# Minibinder replacements against a DUF4259 domain-containing protein

The target was a DUF4259 domain-containing protein from Micrococcaceae.

Target sequence: MSTLSEFFIADHRSAVAHAKALDARTAPPAQLPRLEVPDLTDLDVEILAELAAKTVHATGTECELGLVDIELDTLFVVPEAVSAVFAELKDLEDQEEVAVLAADWARTEEMATTAEVTEPLVRALSELASGADEDAMINLYFWAE

Starting binder: NHSDKGYTVVVNAYADAQGDVYATGQVYKSDGENSAEVRARKRELFKKYAREAVDELEALLAQ

Predicted starting complex, target first:
Amino acid sequence: MSTLSEFFIADHRSAVAHAKALDARTAPPAQLPRLEVPDLTDLDVEILAELAAKTVHATGTECELGLVDIELDTLFVVPEAVSAVFAELKDLEDQEEVAVLAADWARTEEMATTAEVTEPLVRALSELASGADEDAMINLYFWAE
Amino acid sequence: NHSDKGYTVVVNAYADAQGDVYATGQVYKSDGENSAEVRARKRELFKKYAREAVDELEALLAQ
Repeated sequence: MSTLSEFFIADHRSAVAHAKALDARTAPPAQLPRLEVPDLTDLDVEILAELAAKTVHATGTECELGLVDIELDTLFVVPEAVSAVFAELKDLEDQEEVAVLAADWARTEEMATTAEVTEPLVRALSELASGADEDAMINLYFWAE
Repeated sequence: NHSDKGYTVVVNAYADAQGDVYATGQVYKSDGENSAEVRARKRELFKKYAREAVDELEALLAQ
């Protein structure tokens, strides 16, 4: 049995409304850019963030996801520095580094899967994360049931 | 920022264009432990201090 999880791009108000709809299993009020990914936890995402930060030579980035809403235990915000790291991955000159990152993430005890699963996810996440815009207060969020 | 028995809580409150007040934040454990039990405690601490931050900003805006 798999659990539902996804990334999406929104401002805060839209993110809360979207997450409430996901919690209730109802249609979200707006169509947001998103990436549906089953079976991820916040810890899995934080591990990816650490590996990605290392890959782009940004070690020292605070990779822990932010907590967003007092009432919603299912919704996290990806810190701007982390979303920027994710967005940079698609722009690396040596794209083999992304393949290595995805394989390293797949081999963690937490993920315990294969690069065939993780590599397309990492690449799609990099494209999605490019939609974050700190000046507009638009962030990358993560929701998990 | 708040310190609570080996945890550091960083919470910021905001008001959106409609005047709704909210908070986001992060909680760190000083030794870096991040087990499921620690993560549950981090969420508990976030809720406590996020409520305080929201209340403080709402009071400021009401002045």

All structures and binding outcomes here are model predictions, and experiments might show something different.

## Asn1→Ser + Tyr22→Leu + Gln26→Met + Glu52→Leu

With these replacements, the binder likely ranked above the starting design, and it became the baseline. On the binder's third strand, Leu22 lay against target His12, as tyrosine had, and also reached Arg13. Met26 traded a hydrogen bond to the target's Glu64 backbone for packing against Glu64 and Leu65, plausibly a good use of a flexible, nonpolar side chain. Positions 1 and 52 made no lasting contact, and no single replacement could be credited.

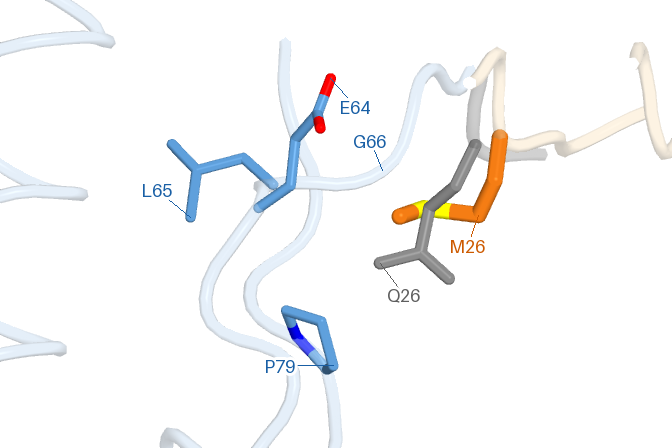
Gln26→Met beside target Glu64, Leu65, Gly66 and Pro79, with the old side chain gray, the new one orange and the target blue. Dashes in these pictures mark polar contacts in a single prediction; the description keeps to bonds found in a majority of the models.

## Ala13→Val + Ala53→Glu

This candidate was predicted to engage the target much more strongly than the baseline and took its place. Neither position, on the binder's second strand and helix respectively, steadily touched the target before or after. Elsewhere, binder Ala23 gained a backbone-to-backbone hydrogen bond with target Asp69, and binder Arg43 bonded to the target's Leu75 backbone. The effect was presumably indirect; valine favors strands and may have steadied the sheet.

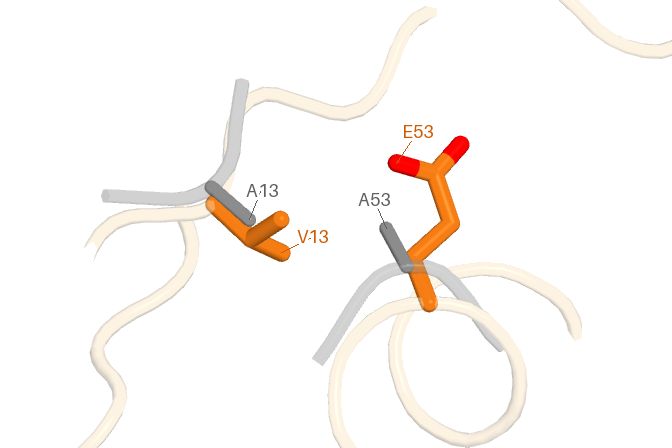
Ala13→Val + Ala53→Glu, with no target residue near enough to draw.

## Asn34→Lys + Arg43→Leu

Predicted recognition of the target was far poorer here than in the baseline. From the binder's helix, Arg43 had hydrogen-bonded to the backbone of target Leu72, Asp73 and Leu75. Leucine packed against target Leu67 and Asp73, but its side chain cannot donate such bonds. Lys34, in a binder loop, gained a salt bridge to target Glu46, while binder Arg39 lost its own. The Ala23 backbone bond also disappeared.

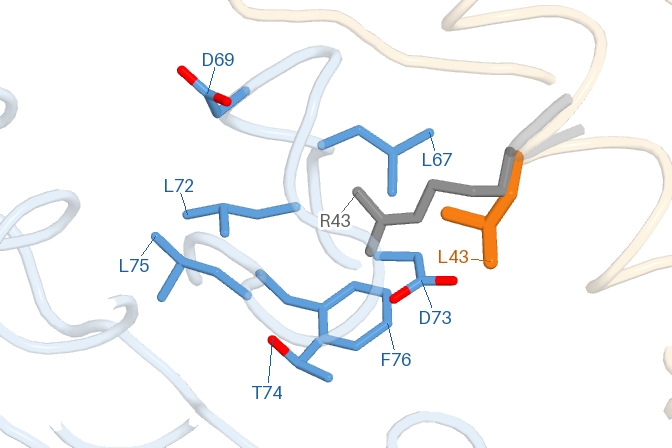
Arg43→Leu near target Leu67, Leu72, Asp73 and Leu75.

## Ala23→Tyr + Lys42→Leu

With this pair, the binder likely fell far below the baseline, and no reliable complex emerged. Leucine removed the charge behind a salt bridge from the binder's helix to target Glu64. Tyrosine could in principle have kept Ala23's backbone bond to target Asp69, but its ring may have crowded the pairing.

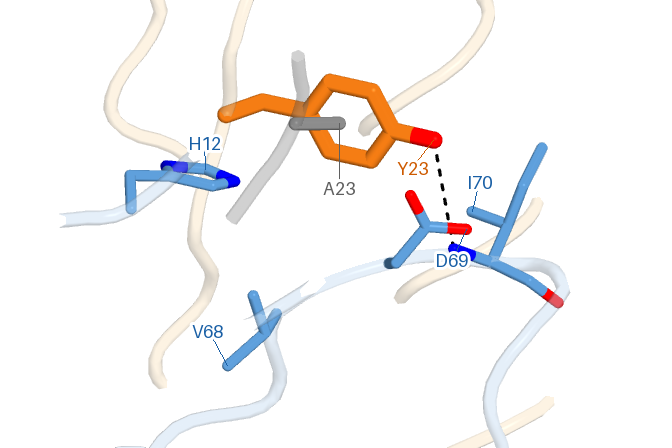
Ala23→Tyr near target His12, Val68, Asp69 and Ile70.

## Phe46→Met + Lys47→His

This variant was predicted to bind far less strongly than the baseline, and its position on the target was uncertain. On the binder's helix, Phe46 had covered target Leu67 through Ile70, while Lys47 lay against Ile70 and formed a salt bridge with Asp73. Methionine lacks the broad ring, and histidine is shorter than lysine and mostly neutral, so either could have contributed.

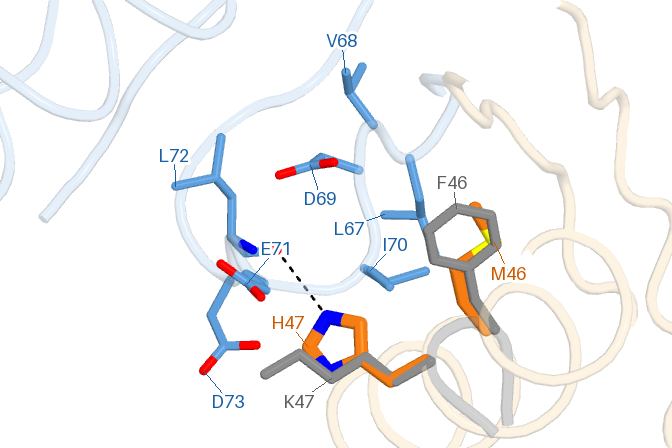
Phe46→Met + Lys47→His beside target Leu67 through Asp73.

## Asp16→Tyr + Ala23→Leu + Phe46→Tyr + Lys47→Met

Modelled recognition was far poorer than the baseline's, with no dependable pose. The replacements removed the charges for two salt bridges, from binder Asp16 to target Arg13 and from binder Lys47 to target Asp73. They also added bulk at positions 23 and 46, both close to target Asp69. Their separate costs could not be untangled.

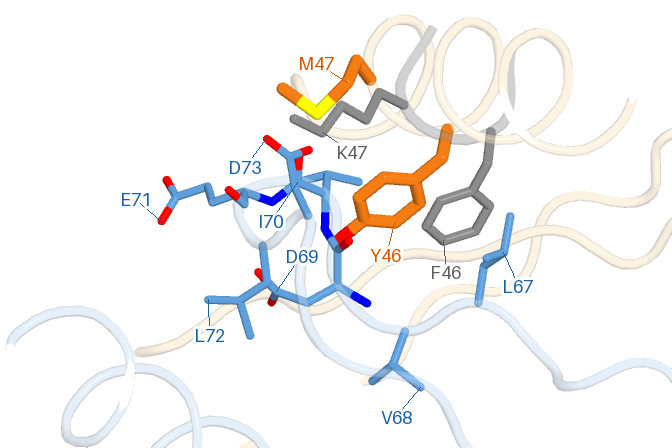
Phe46→Tyr + Lys47→Met, overlaid on the baseline pose, beside target Leu67 through Asp73.

## Val27→Ile + Asn34→Gln + Lys47→Arg + Arg51→Leu

With these four, the binder likely ranked far below the baseline. Locally, much looked reasonable: binder Ile27 packed against target Leu67, Gln34 hydrogen-bonded to target Glu64, and Leu51 kept the contact with target Ile70. However, Arg47 bonded to the Ile70 backbone instead of pairing with target Asp73. The binder also lost its Ala23 backbone bond and the bridge from Arg39 to target Glu46, losses that apparently outweighed the new contacts.

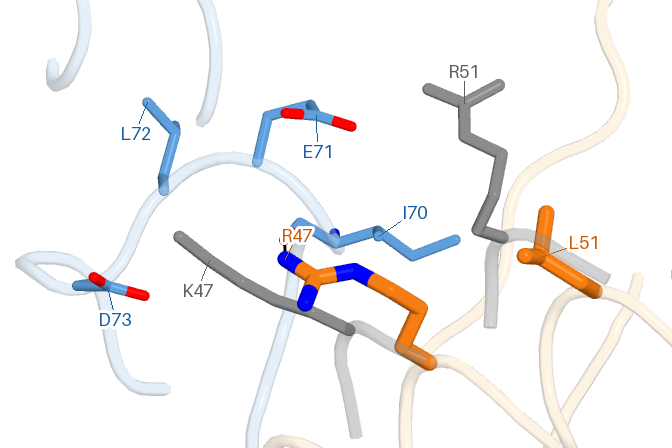
Lys47→Arg + Arg51→Leu near target Ile70, Glu71, Leu72 and Asp73.

## Asp20→Ser + Met26→Ile + Val27→Met + Arg43→Tyr

This candidate was expected to engage the target much more weakly than the baseline and could not be placed reliably. Ser20 gave up the charge that had paired the binder's third strand with target Arg13, and tyrosine could hardly reproduce Arg43's several bonds to the target backbone. The replacements at 26 and 27, near target Glu64, may have added to the loss.

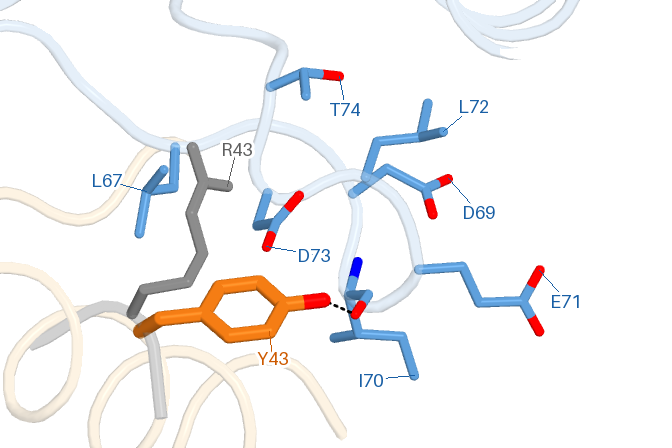
Arg43→Tyr near target Leu67, Asp69, Leu72 and Asp73.

## Leu22→Val + Arg43→Ile + Phe46→Tyr + Lys47→Arg

In this variant, predicted recognition was far poorer than in the baseline. Val22 still touched target His12, and Tyr46 added hydrogen bonds to the backbone of target Asp69 and Ile70. But Ile43 merely rested against target Asp73, and Arg47 again bonded to the Ile70 backbone without the salt bridge. Binder Tyr14 lost its hold on target His12, and the Ala23 bond went too. Keeping a positive charge at 47 had not preserved lysine's contacts.

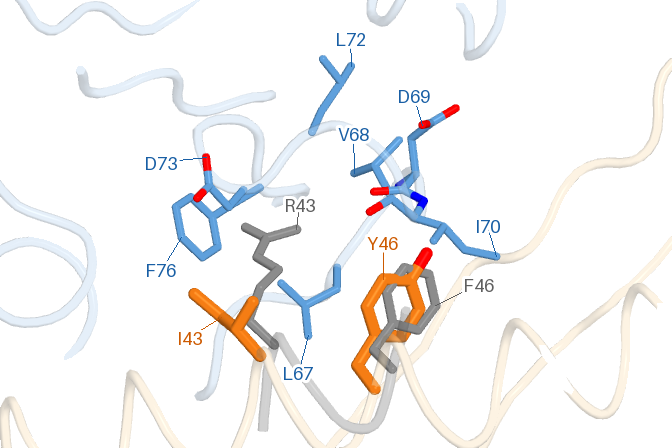
Arg43→Ile + Phe46→Tyr near target Leu67, Asp69, Ile70 and Asp73.

## Ser1→Asn + His2→Leu + Gly6→Asp + Met26→Gln

With these replacements, the binder likely ranked below the baseline. Only position 26 steadily touched the target, and glutamine restored the original bond to the target's Glu64 backbone at the expense of methionine's packing. That fitted a preference for methionine, although the other replacements might have affected the binder's fold.

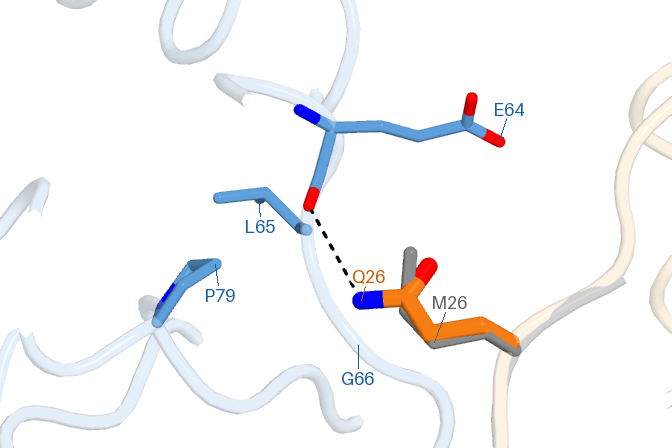
Met26→Gln beside target Glu64, Leu65, Gly66 and Pro79.

## Lys5→Arg + Lys47→Asn

This variant was predicted to hold the target less strongly than the baseline. Binder position 5 stayed clear of the interface. Asn47 still packed against target Ile70 but made only a neutral hydrogen bond to Asp73, probably a weaker substitute for the salt bridge. Binder Gln18 also lost its hydrogen bond to target Arg13.

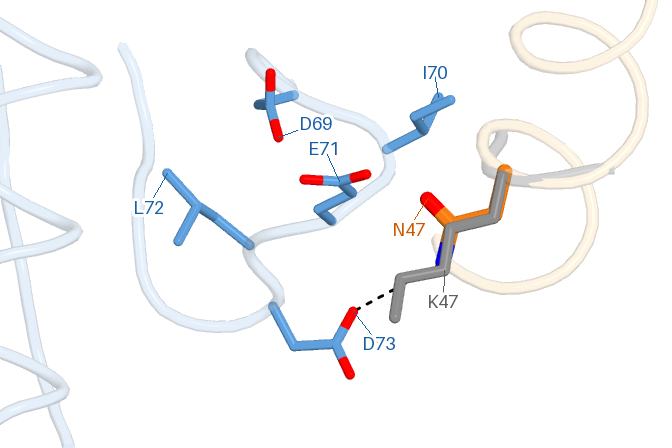
Lys47→Asn near target Ile70, Glu71 and Asp73.

## Asp16→Lys + Met26→Phe

Computed recognition was far poorer than the baseline's, and the complex was ill defined. Lys16 put a positive charge on the binder's second strand where aspartate had paired with target Arg13, making repulsion plausible. A rigid ring at 26 may also have fitted target Glu64 and Leu65 less well than methionine.

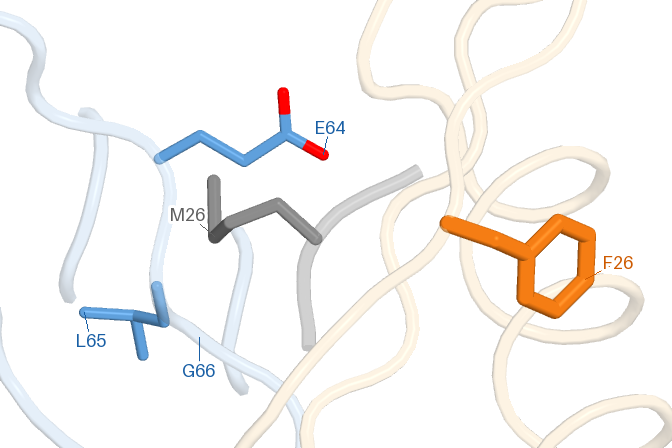
Met26→Phe, overlaid on the baseline pose, beside target Glu64, Leu65 and Gly66.

## Arg39→Pro + Phe46→Tyr

With this pair, the binder likely ranked far below the baseline. Arg39 had formed salt bridges with target Asp42 and Glu46 and packed against Leu43. Proline made no lasting contact and may have distorted the binder's helix. Tyr46 bonded to the target's Val68 backbone but no longer packed against Asp69 or Ile70, and the Ala23 bond was lost again.

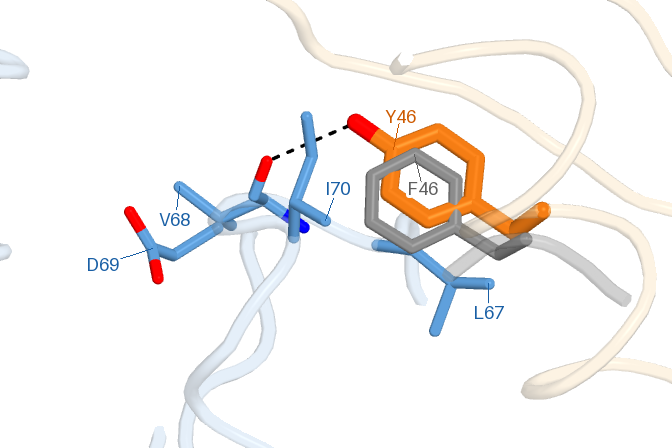
Phe46→Tyr beside target Leu67, Val68, Asp69 and Ile70.

## Lys5→Asn + Glu58→Arg

This candidate was predicted to engage the target more strongly than the baseline and succeeded it. Neither the loop position 5 nor the helix position 58 made steady target contact, so local contacts did not explain the gain. Elsewhere, binder Thr24 settled against target Val68, binder Arg43 against target Leu67, and binder Lys47 bonded to the target's Glu71 backbone, suggesting a subtle adjustment of the fit.

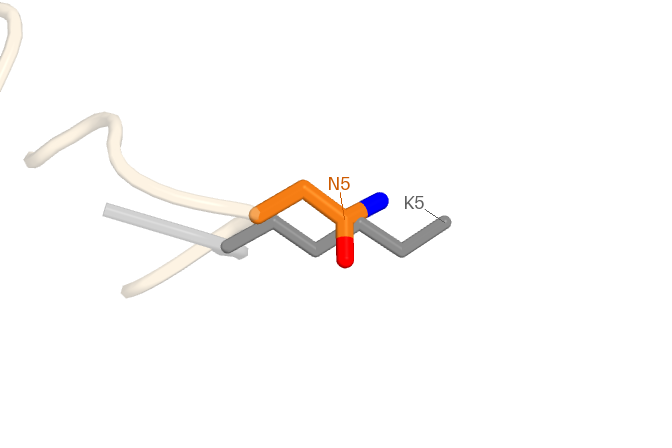
Lys5→Asn, with no target residue near enough to draw.

## Ala23→Leu + Arg39→Glu

Predicted recognition was far poorer than in the new baseline, with no convincing pose. Glu39 placed a negative charge where arginine had paired with the target's acidic Asp42 and Glu46. Enlarging binder Ala23 had once more accompanied an unresolved complex, consistent with crowding, though it was never tested alone.

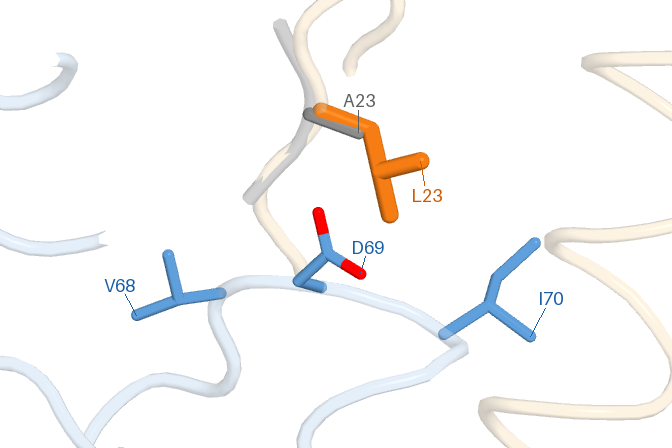
Ala23→Leu beside target Val68, Asp69 and Ile70.

## His2→Leu + Thr24→Glu + Gly32→Asp + Glu53→Ala

With these four, the binder likely fell far below the baseline and had no well-defined placement. Only Thr24 had steadily touched the target, and glutamate brought a charge to its contact with the nonpolar Val68. Losing a loop glycine or undoing the earlier replacement at 53 could also have mattered.

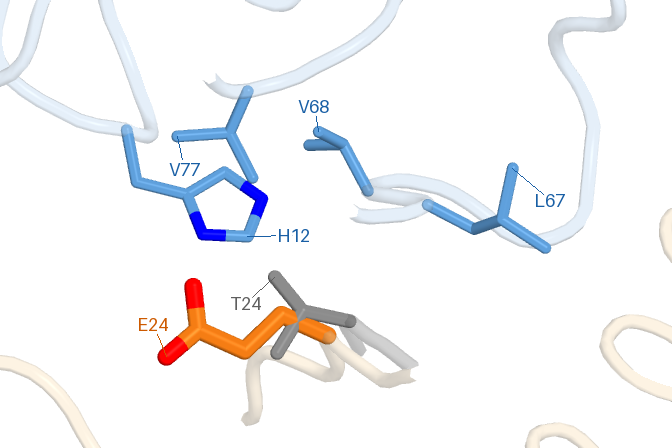
Thr24→Glu near target His12, Leu67, Val68 and Val77.

## Arg43→Glu + Phe46→Ser

This variant was expected to bind far less strongly than the baseline, and no trustworthy pose was found. Arg43 had been bonding to the backbone of target Val68, Leu72 and Leu75. Glutamate could not donate those bonds and probably repelled target Asp73, while serine removed the ring covering target Leu67 through Asp69.

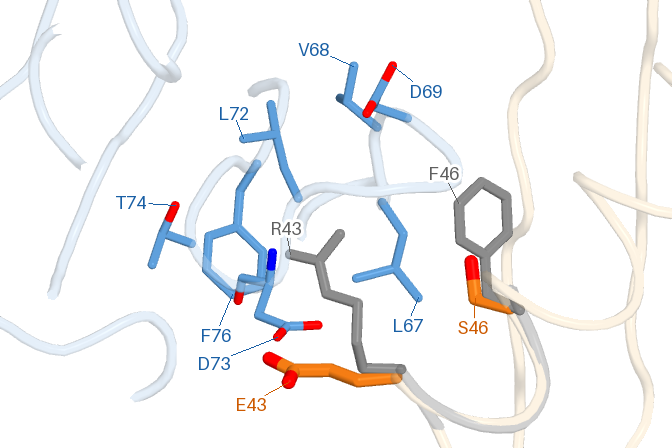
Arg43→Glu + Phe46→Ser, overlaid on the baseline pose, near target Leu67, Val68, Leu72 and Asp73.

## What the target favored

The best design came from the Lys5→Asn + Glu58→Arg candidate and also carried Asn1→Ser + Ala13→Val + Tyr22→Leu + Gln26→Met + Glu52→Leu + Ala53→Glu. It was predicted to bind far better than the start, with a confidently modelled interface.

Final binder: SHSDNGYTVVVNVYADAQGDVLATGMVYKSDGENSAEVRARKRELFKKYARLEVDELRALLAQ

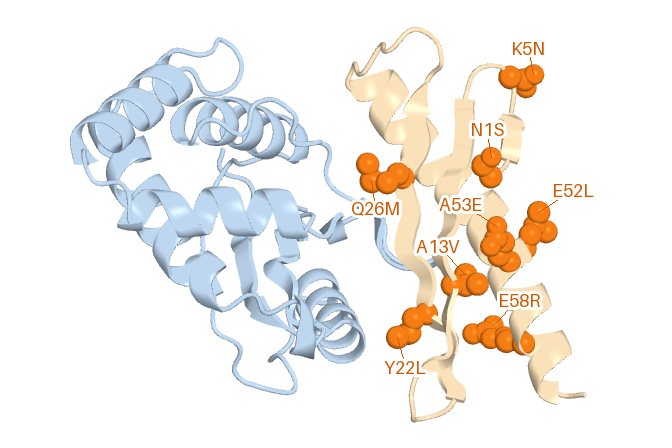
The final complex, with the target pale blue, the binder pale orange and side chains differing from the start as orange spheres.

The predictions favored a binder strand paired with the target's backbone, through Gly25 to Leu67 and Ala23 to Asp69. Along that strand, they favored a small residue at 23, uncharged Thr24 against target Val68, and flexible Met26 against target Glu64 and Leu65. Binder Tyr14 and Leu22 covered target His12, while Gln18 and the acidic Asp16 and Asp20 held target Arg13.

On the binder's helix, they favored positive side chains facing the target's acids: Arg39 for Asp42 and Glu46, Lys42 for Glu64, and Lys47 for Asp73. Arg43 supplied hydrogen bonds to the target backbone, Phe46 covered target Leu67 through Asp69, and Arg51 and Val54 packed against target Ile70.

Because replacements always came in groups, the individual preferences remain inferences. Taken together, the predictions argued against removing or reversing these charges, enlarging Ala23, or replacing Arg43, Phe46 or Lys47, even with similar residues.